Fitting an antibody to a helix-turn-helix regulator

A surface that mixes oily side chains with charges and open backbone poses a chemical problem: a binder must cover the nonpolar parts without leaving polar groups buried and unpaired. Here that surface belongs to a helix-turn-helix transcriptional regulator from Liquorilactobacillus, and the binder is an antibody Fv. All structures and binding outcomes below are predictions, with no experimental measurements behind them.

Target sequence: MNDIKDNEKFDIASARVKAKLTQEQMSKRLGMSKRTYIKYEKGENFLRIDKAWKLAEICNIPFDRIIFFKGYYTSSVVKEPVTE

Starting design: VH: QVQLVQSGAEVKKPGSSVKVSCKASGGDLSDSGIGWVRQAPGQGLEWVGSVLTFAGKANYARKFQGRVTITADKSSNIAYMELTSLRFEDTAVYYCARTVFIYSPRVGGRFYPVMDVWGQGTTVTVSS VL: QSALTQPPSASGSPGQSVTISCTGTYNDVRYINVISWYQQHAGKVPKLMIFEVSKRPSGVPDRFSGSKSGNTASLTVSGLQAEDEADYYCSSGPGVLGPVVFGGGTKLTVL

Here is the predicted structure of the unmutated complex.
Amino acid sequence: MNDIKDNEKFDIASARVKAKLTQEQMSKRLGMSKRTYIKYEKGENFLRIDKAWKLAEICNIPFDRIIFFKGYYTSSVVKEPVTE
Amino acid sequence: QVQLVQSGAEVKKPGSSVKVSCKASGGDLSDSGIGWVRQAPGQGLEWVGSVLTFAGKANYARKFQGRVTITADKSSNIAYMELTSLRFEDTAVYYCARTVFIYSPRVGGRFYPVMDVWGQGTTVTVSS
Amino acid sequence: QSALTQPPSASGSPGQSVTISCTGTYNDVRYINVISWYQQHAGKVPKLMIFEVSKRPSGVPDRFSGSKSGNTASLTVSGLQAEDEADYYCSSGPGVLGPVVFGGGTKLTVL
Repeated sequence: MNDIKDNEKFDIASARVKAKLTQEQMSKRLGMSKRTYIKYEKGENFLRIDKAWKLAEICNIPFDRIIFFKGYYTSSVVKEPVTE
Repeated sequence: QVQLVQSGAEVKKPGSSVKVSCKASGGDLSDSGIGWVRQAPGQGLEWVGSVLTFAGKANYARKFQGRVTITADKSSNIAYMELTSLRFEDTAVYYCARTVFIYSPRVGGRFYPVMDVWGQGTTVTVSS
Repeated sequence: QSALTQPPSASGSPGQSVTISCTGTYNDVRYINVISWYQQHAGKVPKLMIFEVSKRPSGVPDRFSGSKSGNTASLTVSGLQAEDEADYYCSSGPGVLGPVVFGGGTKLTVL
């Protein structure tokens, strides 16, 4: 897939889907069980940066275009804390 | 606890090169990086470049591109910074620093770097 | 590279509070939200004091605090002590491979 737009952002699941990989295929490439991998897609655990980097390489997506922590933010905007 | 020990002071002629080493001990760098920061006499801190130890990828400040190479040797747990075509203004203390990568909801679910452990510094003097 | 502007000096008497500012050239919240502060005593190596605007690493006293407003981050040193006399640098860089920007530094003098 060579058509990543300048502002296009992904979460873990959408990066995998763009790469046309099942959760099982991705988990094997990352060296973990499918059950463990699914926890990262659900936001129940957080990937170490070395696994996150490898995921971006597998998906052929620039690392800075993938959001590894789900929240209420849009993919292009970081919500600013008021005073802290 | 990670400690960083750098190679000793160097005196170099203009036009030559210098290679500074940074050995990490007491910890695992498999999810870390090494950043290089210099400080000219009486001046502030200036980022030179960084390497991701787990990926072997490096990036450099624009002013050093073409003259600097930053590498890491996983087997020895040593990072290197080599600066070529030395000039008088390259006289500085060169620090290596362990870079940890943190993420939180406050920064949009992305990793960001923090330099938490610093080496003792290596003085490089460029003198004719 | 984006500039971070700090005052060149700051001062206070023992027991007082001093605030050091760090203002970015660009109004990009990604940069201001990842501000770190480093302390450097004369002839010594830099030490991380604050990261992510206001978080303290283990072992840093709580009299060191950080905040931000708009495009300006601030380091506040309360209960000023003689050993707080040092240079202080803000730093930012949201990318894992940089670029990393440092402010010009602030020399804090304890009177």

HC and LC mark the binder's heavy and light chains, and residues without either label belong to the target. Numbering is sequential along each chain.

Q: In the CDR-H3 loop, HC P105 rests against F69 and Y73, HC V107 has no lasting contact, and HC R110 lies near K9, another positive charge. Which tag fits HC P105V + HC V107Y + HC R110K: better, worse or tie?

A: A predicted tie, so the starting design stays. Valine and tyrosine find no stable partners, and lysine preserves the likely repulsion. As the binder moves, HC G109 loses its backbone hydrogen bonds to F68 and F69, while HC Y103 switches its hydrogen bond from the backbone of L47 to that of F69.

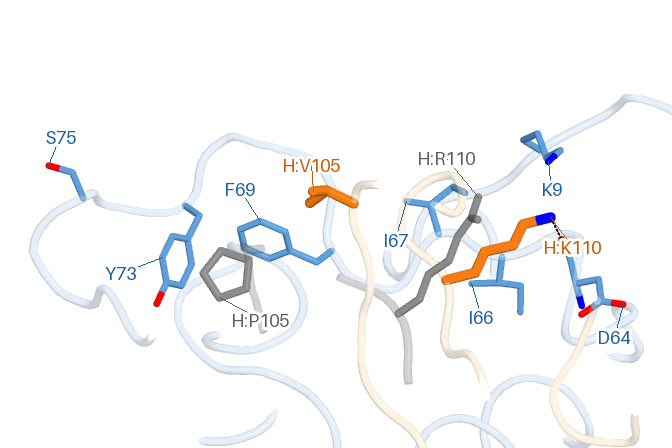
HC R110K and HC P105V near K9, F69 and Y73, with old side chains gray, new ones orange and target residues blue. Throughout, dashed lines are the polar contacts of just the one model drawn; the text goes by what most predictions agree on, which may be fewer bonds.

Q: HC G108 grazes I67, HC R110 sits near K9, and LC V29 has no regular target partner. Should I expect HC G108L + HC R110Y + LC V29P to boost binding?

A: No, expect little change, and none of these is kept. Tyrosine hydrogen-bonds to K9, while leucine and proline make no lasting contact. The binder shifts and again loses the HC G109 backbone bonds, perhaps offsetting the relief from charge repulsion.

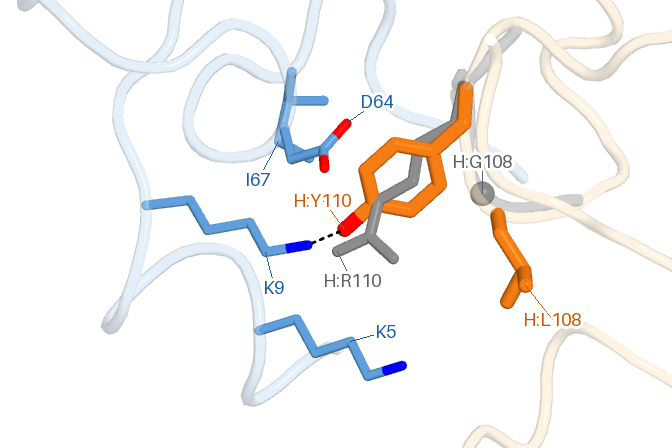
HC R110Y and HC G108L near K9 and I67, with the old binder overlaid on the new pose.

Q: Does HC R110Q alone, replacing the arginine near K9, disrupt association with the target?

A: No, predicted association improves, making this the best design so far. Glutamine hydrogen-bonds to the backbone of F63 and I66 and lies against D64. The binder resettles, and HC D31 gains a salt bridge to R48. A neutral amide probably suits this spot because it pairs with backbone groups without repelling K9.

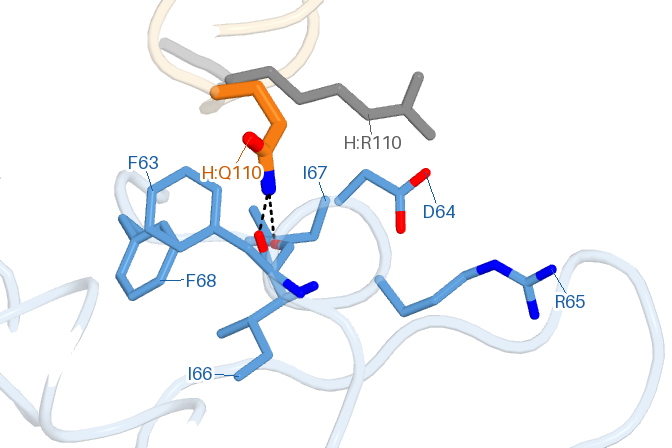
HC R110Q beside F63, D64 and I66, with the old binder overlaid on the new pose.

Q: Elsewhere in CDR-H3, HC R98 has no stable target contact, HC Y103 leans on F46 and F69, and HC P105 meets F69. Would HC R98F + HC Y103R + HC P105L disrupt binding?

A: No, modelled binding is enhanced, and all three mutations are carried forward. HC F98 remains unengaged, HC R103 keeps the aromatic partners, and HC L105 extends across F69, K70 and G71. HC D28 also gains a salt bridge to R48. Leucine's reach and arginine's ability to lie against rings may both help, but their contributions cannot be separated.

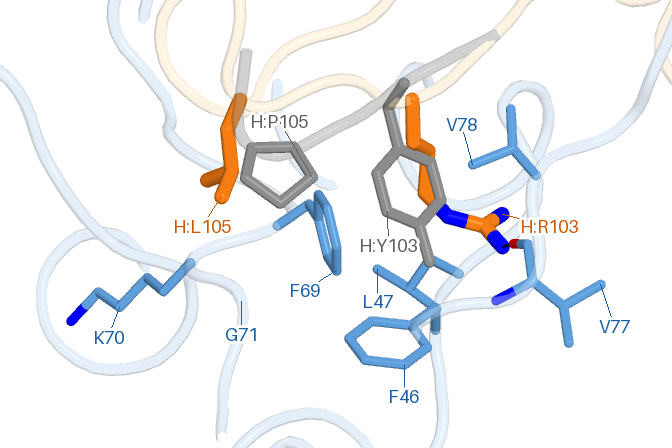
HC Y103R and HC P105L with F46, F69, K70 and G71.

Q: HC F101 in CDR-H3 presses against I49. If HC F101D were made, would binding suffer?

A: Yes, predicted binding suffers badly, so phenylalanine stays. Aspartate only brushes I49. Although HC V100 moves onto I49 and HC Q110 reaches K9 and I67, the displaced binder loses the HC D28 salt bridge and the aromatic contacts of HC R103. A short, charged side chain is probably costly to place against this oily patch.

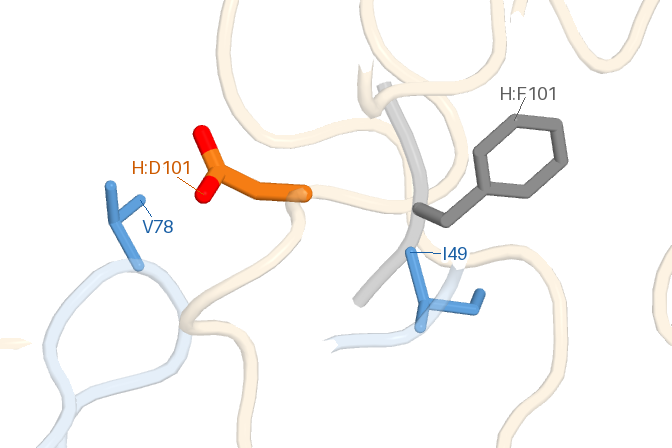
HC F101D with I49 and V78.

Q: HC D116, near the end of CDR-H3, touches P81 and V82 and hydrogen-bonds to the V82 backbone. Is the HC D116Q variant better, worse or a tie?

A: A computed tie, and it is not kept. Glutamine loses those contacts, which suggests that this hold on the target's tail contributes little.

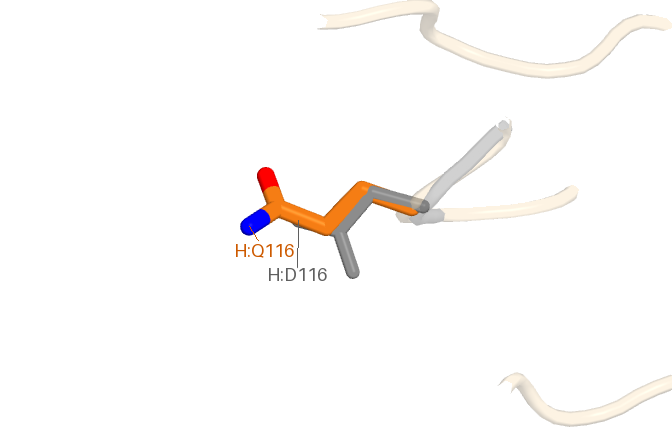
HC D116Q, with the old binder overlaid on the new pose and no target residue near enough to draw.

Q: HC F54 in CDR-H2 covers I49, D50 and W53. In CDR-H3, HC I102 skims K79, E80 and P81, and HC V117 skims V82. Should I expect a boost from HC F54N + HC I102Y + HC V117L?

A: No, expect a steep decline, and the variant is dropped. Asparagine touches and hydrogen-bonds to D50 but gives up I49 and W53, while the other new residues find no lasting contact. The binder shifts and loses the HC D28 salt bridge. Removing the ring's nonpolar cover is a plausible cause, though that mutation is not tested alone.

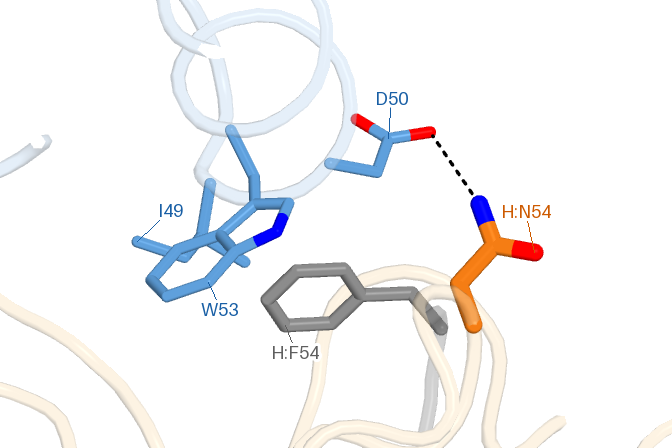
HC F54N beside I49, D50 and W53.

Q: HC A55 in CDR-H2 sits against W53. Does HC A55S disrupt association?

A: No, modelled association is essentially unaffected, and alanine stays. Serine keeps the W53 contact, probably because it is nearly as small.

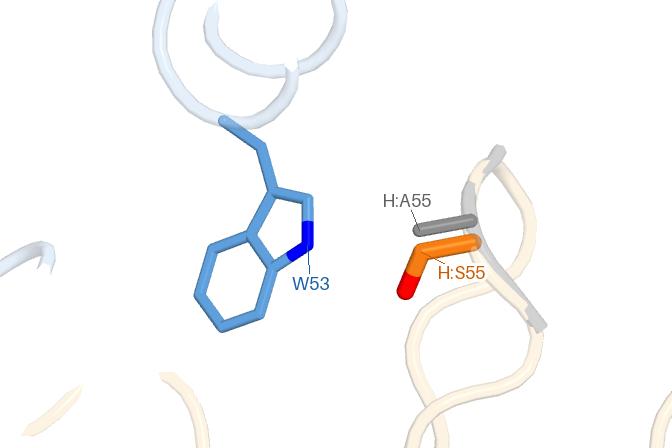
HC A55S next to W53.

Q: LC S58 in CDR-L2 hydrogen-bonds through its backbone to T83. Would LC S58M disrupt binding?

A: No, predicted binding looks undisturbed, and serine is retained. The binder adjusts and methionine has no stable contact, so this bond near the target's end seems dispensable.

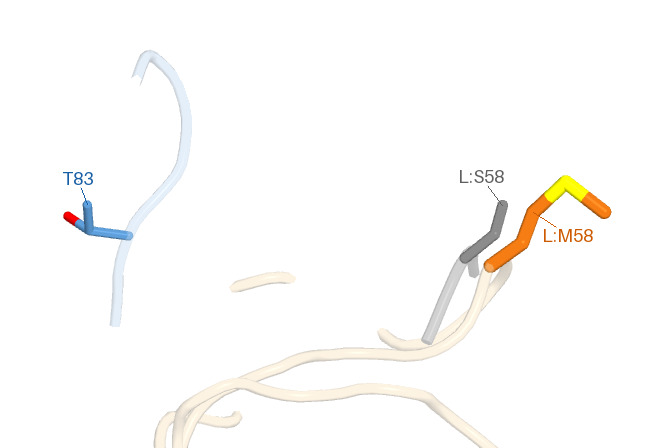
LC S58M with T83.

Q: HC S30 in CDR-H1 hydrogen-bonds to R48. If HC S30N were made, would binding suffer?

A: No, it is expected to hold steady, leaving the best design so far unchanged. Asparagine merely grazes R48 and D50. The lost bond may matter little because HC D28 and HC D31 still engage R48.

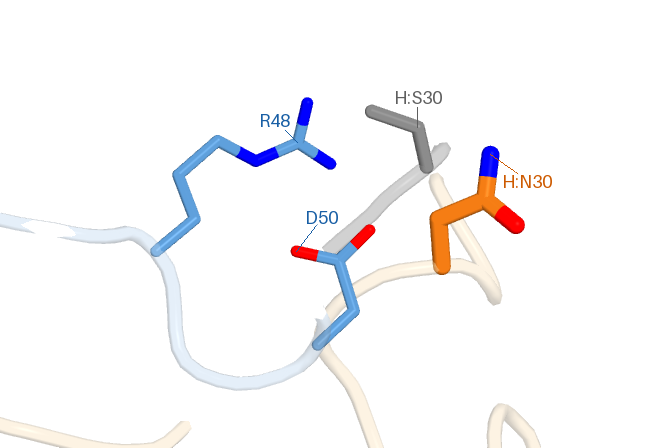
HC S30N near R48 and D50.

Q: HC Q110 now lies against D64 and hydrogen-bonds to the backbone of D64 and I66. How should HC Q110Y be tagged: better, worse or tie?

A: Worse, by prediction, so glutamine stays. Tyrosine hydrogen-bonds to K9 and rests on I66 and I67, but forfeits the backbone bonds. Since both residues are neutral, glutamine's advantage probably goes beyond removing a positive charge and includes its fit to the backbone.

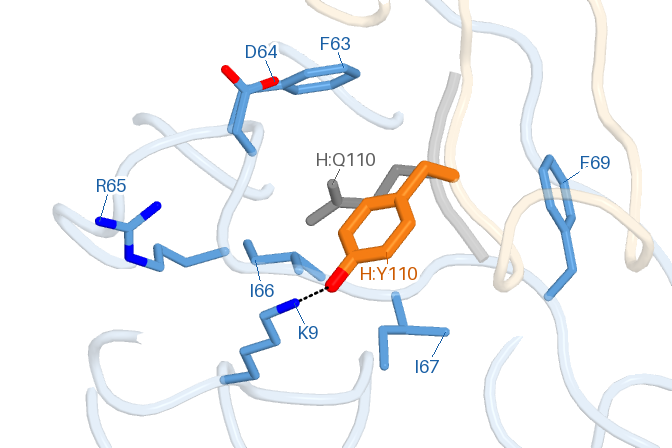
HC Q110Y among K9, D64, I66 and I67.

Q: HC D31 in CDR-H1 lies along R48 and forms salt bridges with R48 and K79. Should I expect HC D31E to strengthen binding?

A: No, expect about the same, and aspartate is kept. The binder moves, with glutamate holding R48 but releasing K79. Either acid appears adequate for pairing with R48.

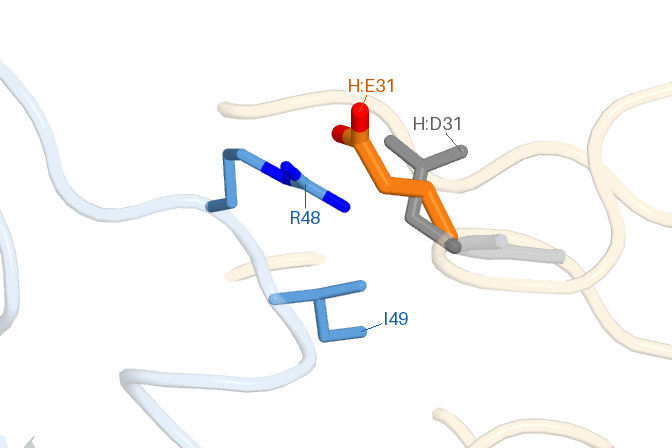
HC D31E near R48 and I49, with the old binder overlaid on the new pose.

Q: HC S30 hydrogen-bonds to R48, HC A55 touches W53, and HC G109 pairs backbone to backbone with F68 and F69. Does HC S30G + HC A55Y + HC G109S disrupt association?

A: Yes, predicted association is severely disrupted, and the variant is discarded. HC G30 only brushes D50, while HC Y55 keeps W53 and hydrogen-bonds to E57. HC S109 loses the backbone pairing and just reaches Y72. In the altered pose, HC L105 trades K70 and G71 for Y72, and HC Q110 trades its D64 backbone bond for one to F68, also touching I67.

Glycine may allow a loop shape that serine resists. However, earlier variants lose the same pairing and still tie, so that loss alone is an incomplete explanation, and the bulk of HC Y55 or the change at HC G30 may contribute.

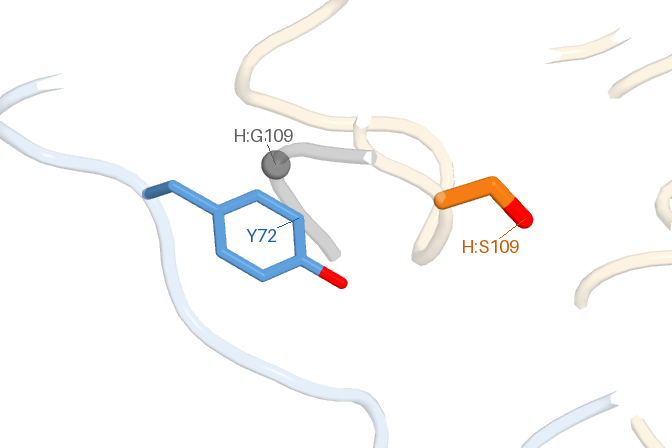
HC G109S near Y72, with the old binder overlaid on the new pose.

Q: LC P57 in CDR-L2 rests against T83. Would LC P57L disrupt binding?

A: No, computed binding is much the same, and proline stays. Leucine makes no lasting contact, again suggesting that T83 offers little.

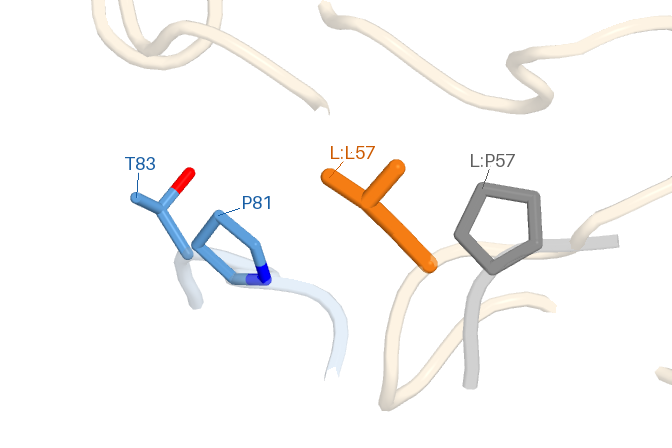
LC P57L with P81 and T83.

Q: HC L105 spans F69, K70 and G71. Would binding suffer under HC L105M?

A: No, it is predicted to hold, and leucine remains. Methionine keeps F69 and K70 but not G71, so a similarly sized nonpolar side chain seems to serve about as well.

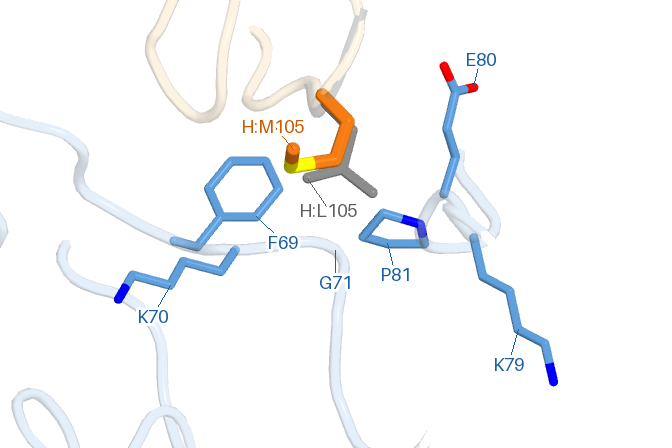
HC L105M beside F69, K70 and G71, with the old binder overlaid on the new pose.

The overall best design carries HC R98F + HC Y103R + HC P105L + HC R110Q. It is predicted to bind far better than the start, and its interface is modelled with confidence.

Final design: VH: QVQLVQSGAEVKKPGSSVKVSCKASGGDLSDSGIGWVRQAPGQGLEWVGSVLTFAGKANYARKFQGRVTITADKSSNIAYMELTSLRFEDTAVYYCAFTVFIRSLRVGGQFYPVMDVWGQGTTVTVSS VL: QSALTQPPSASGSPGQSVTISCTGTYNDVRYINVISWYQQHAGKVPKLMIFEVSKRPSGVPDRFSGSKSGNTASLTVSGLQAEDEADYYCSSGPGVLGPVVFGGGTKLTVL

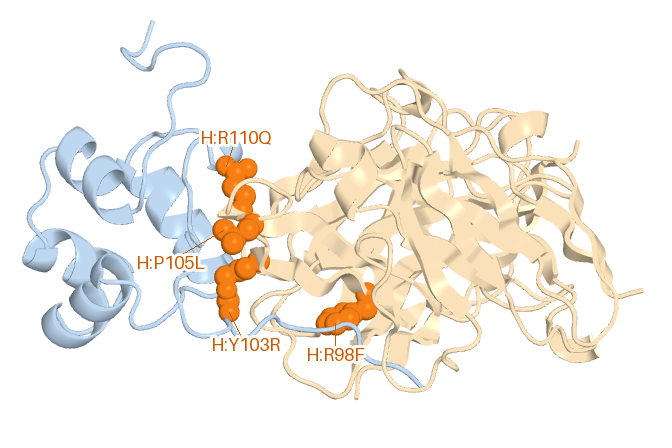
The final complex, with the target pale blue, the binder pale orange and side chains that differ from the start as orange spheres.

Against this target, the predictions favor nonpolar cover around I49, supplied by HC F54, HC F101 and HC F111, although the last is never varied. They favor a neutral amide at HC 110 to meet the backbone around D64 and I66. Arginine at HC 103 and leucine at HC 105 fit around F69, though their support comes from a combined variant, and methionine can replace that leucine. Acids at HC 28 and HC 31 complement R48, while individual contacts with V82 and T83 appear expendable.

The predictions argue against aspartate at HC 101 and against a positive charge or tyrosine at HC 110. With less certainty, they also favor keeping HC 54 aromatic, HC 55 small and HC 109 a glycine.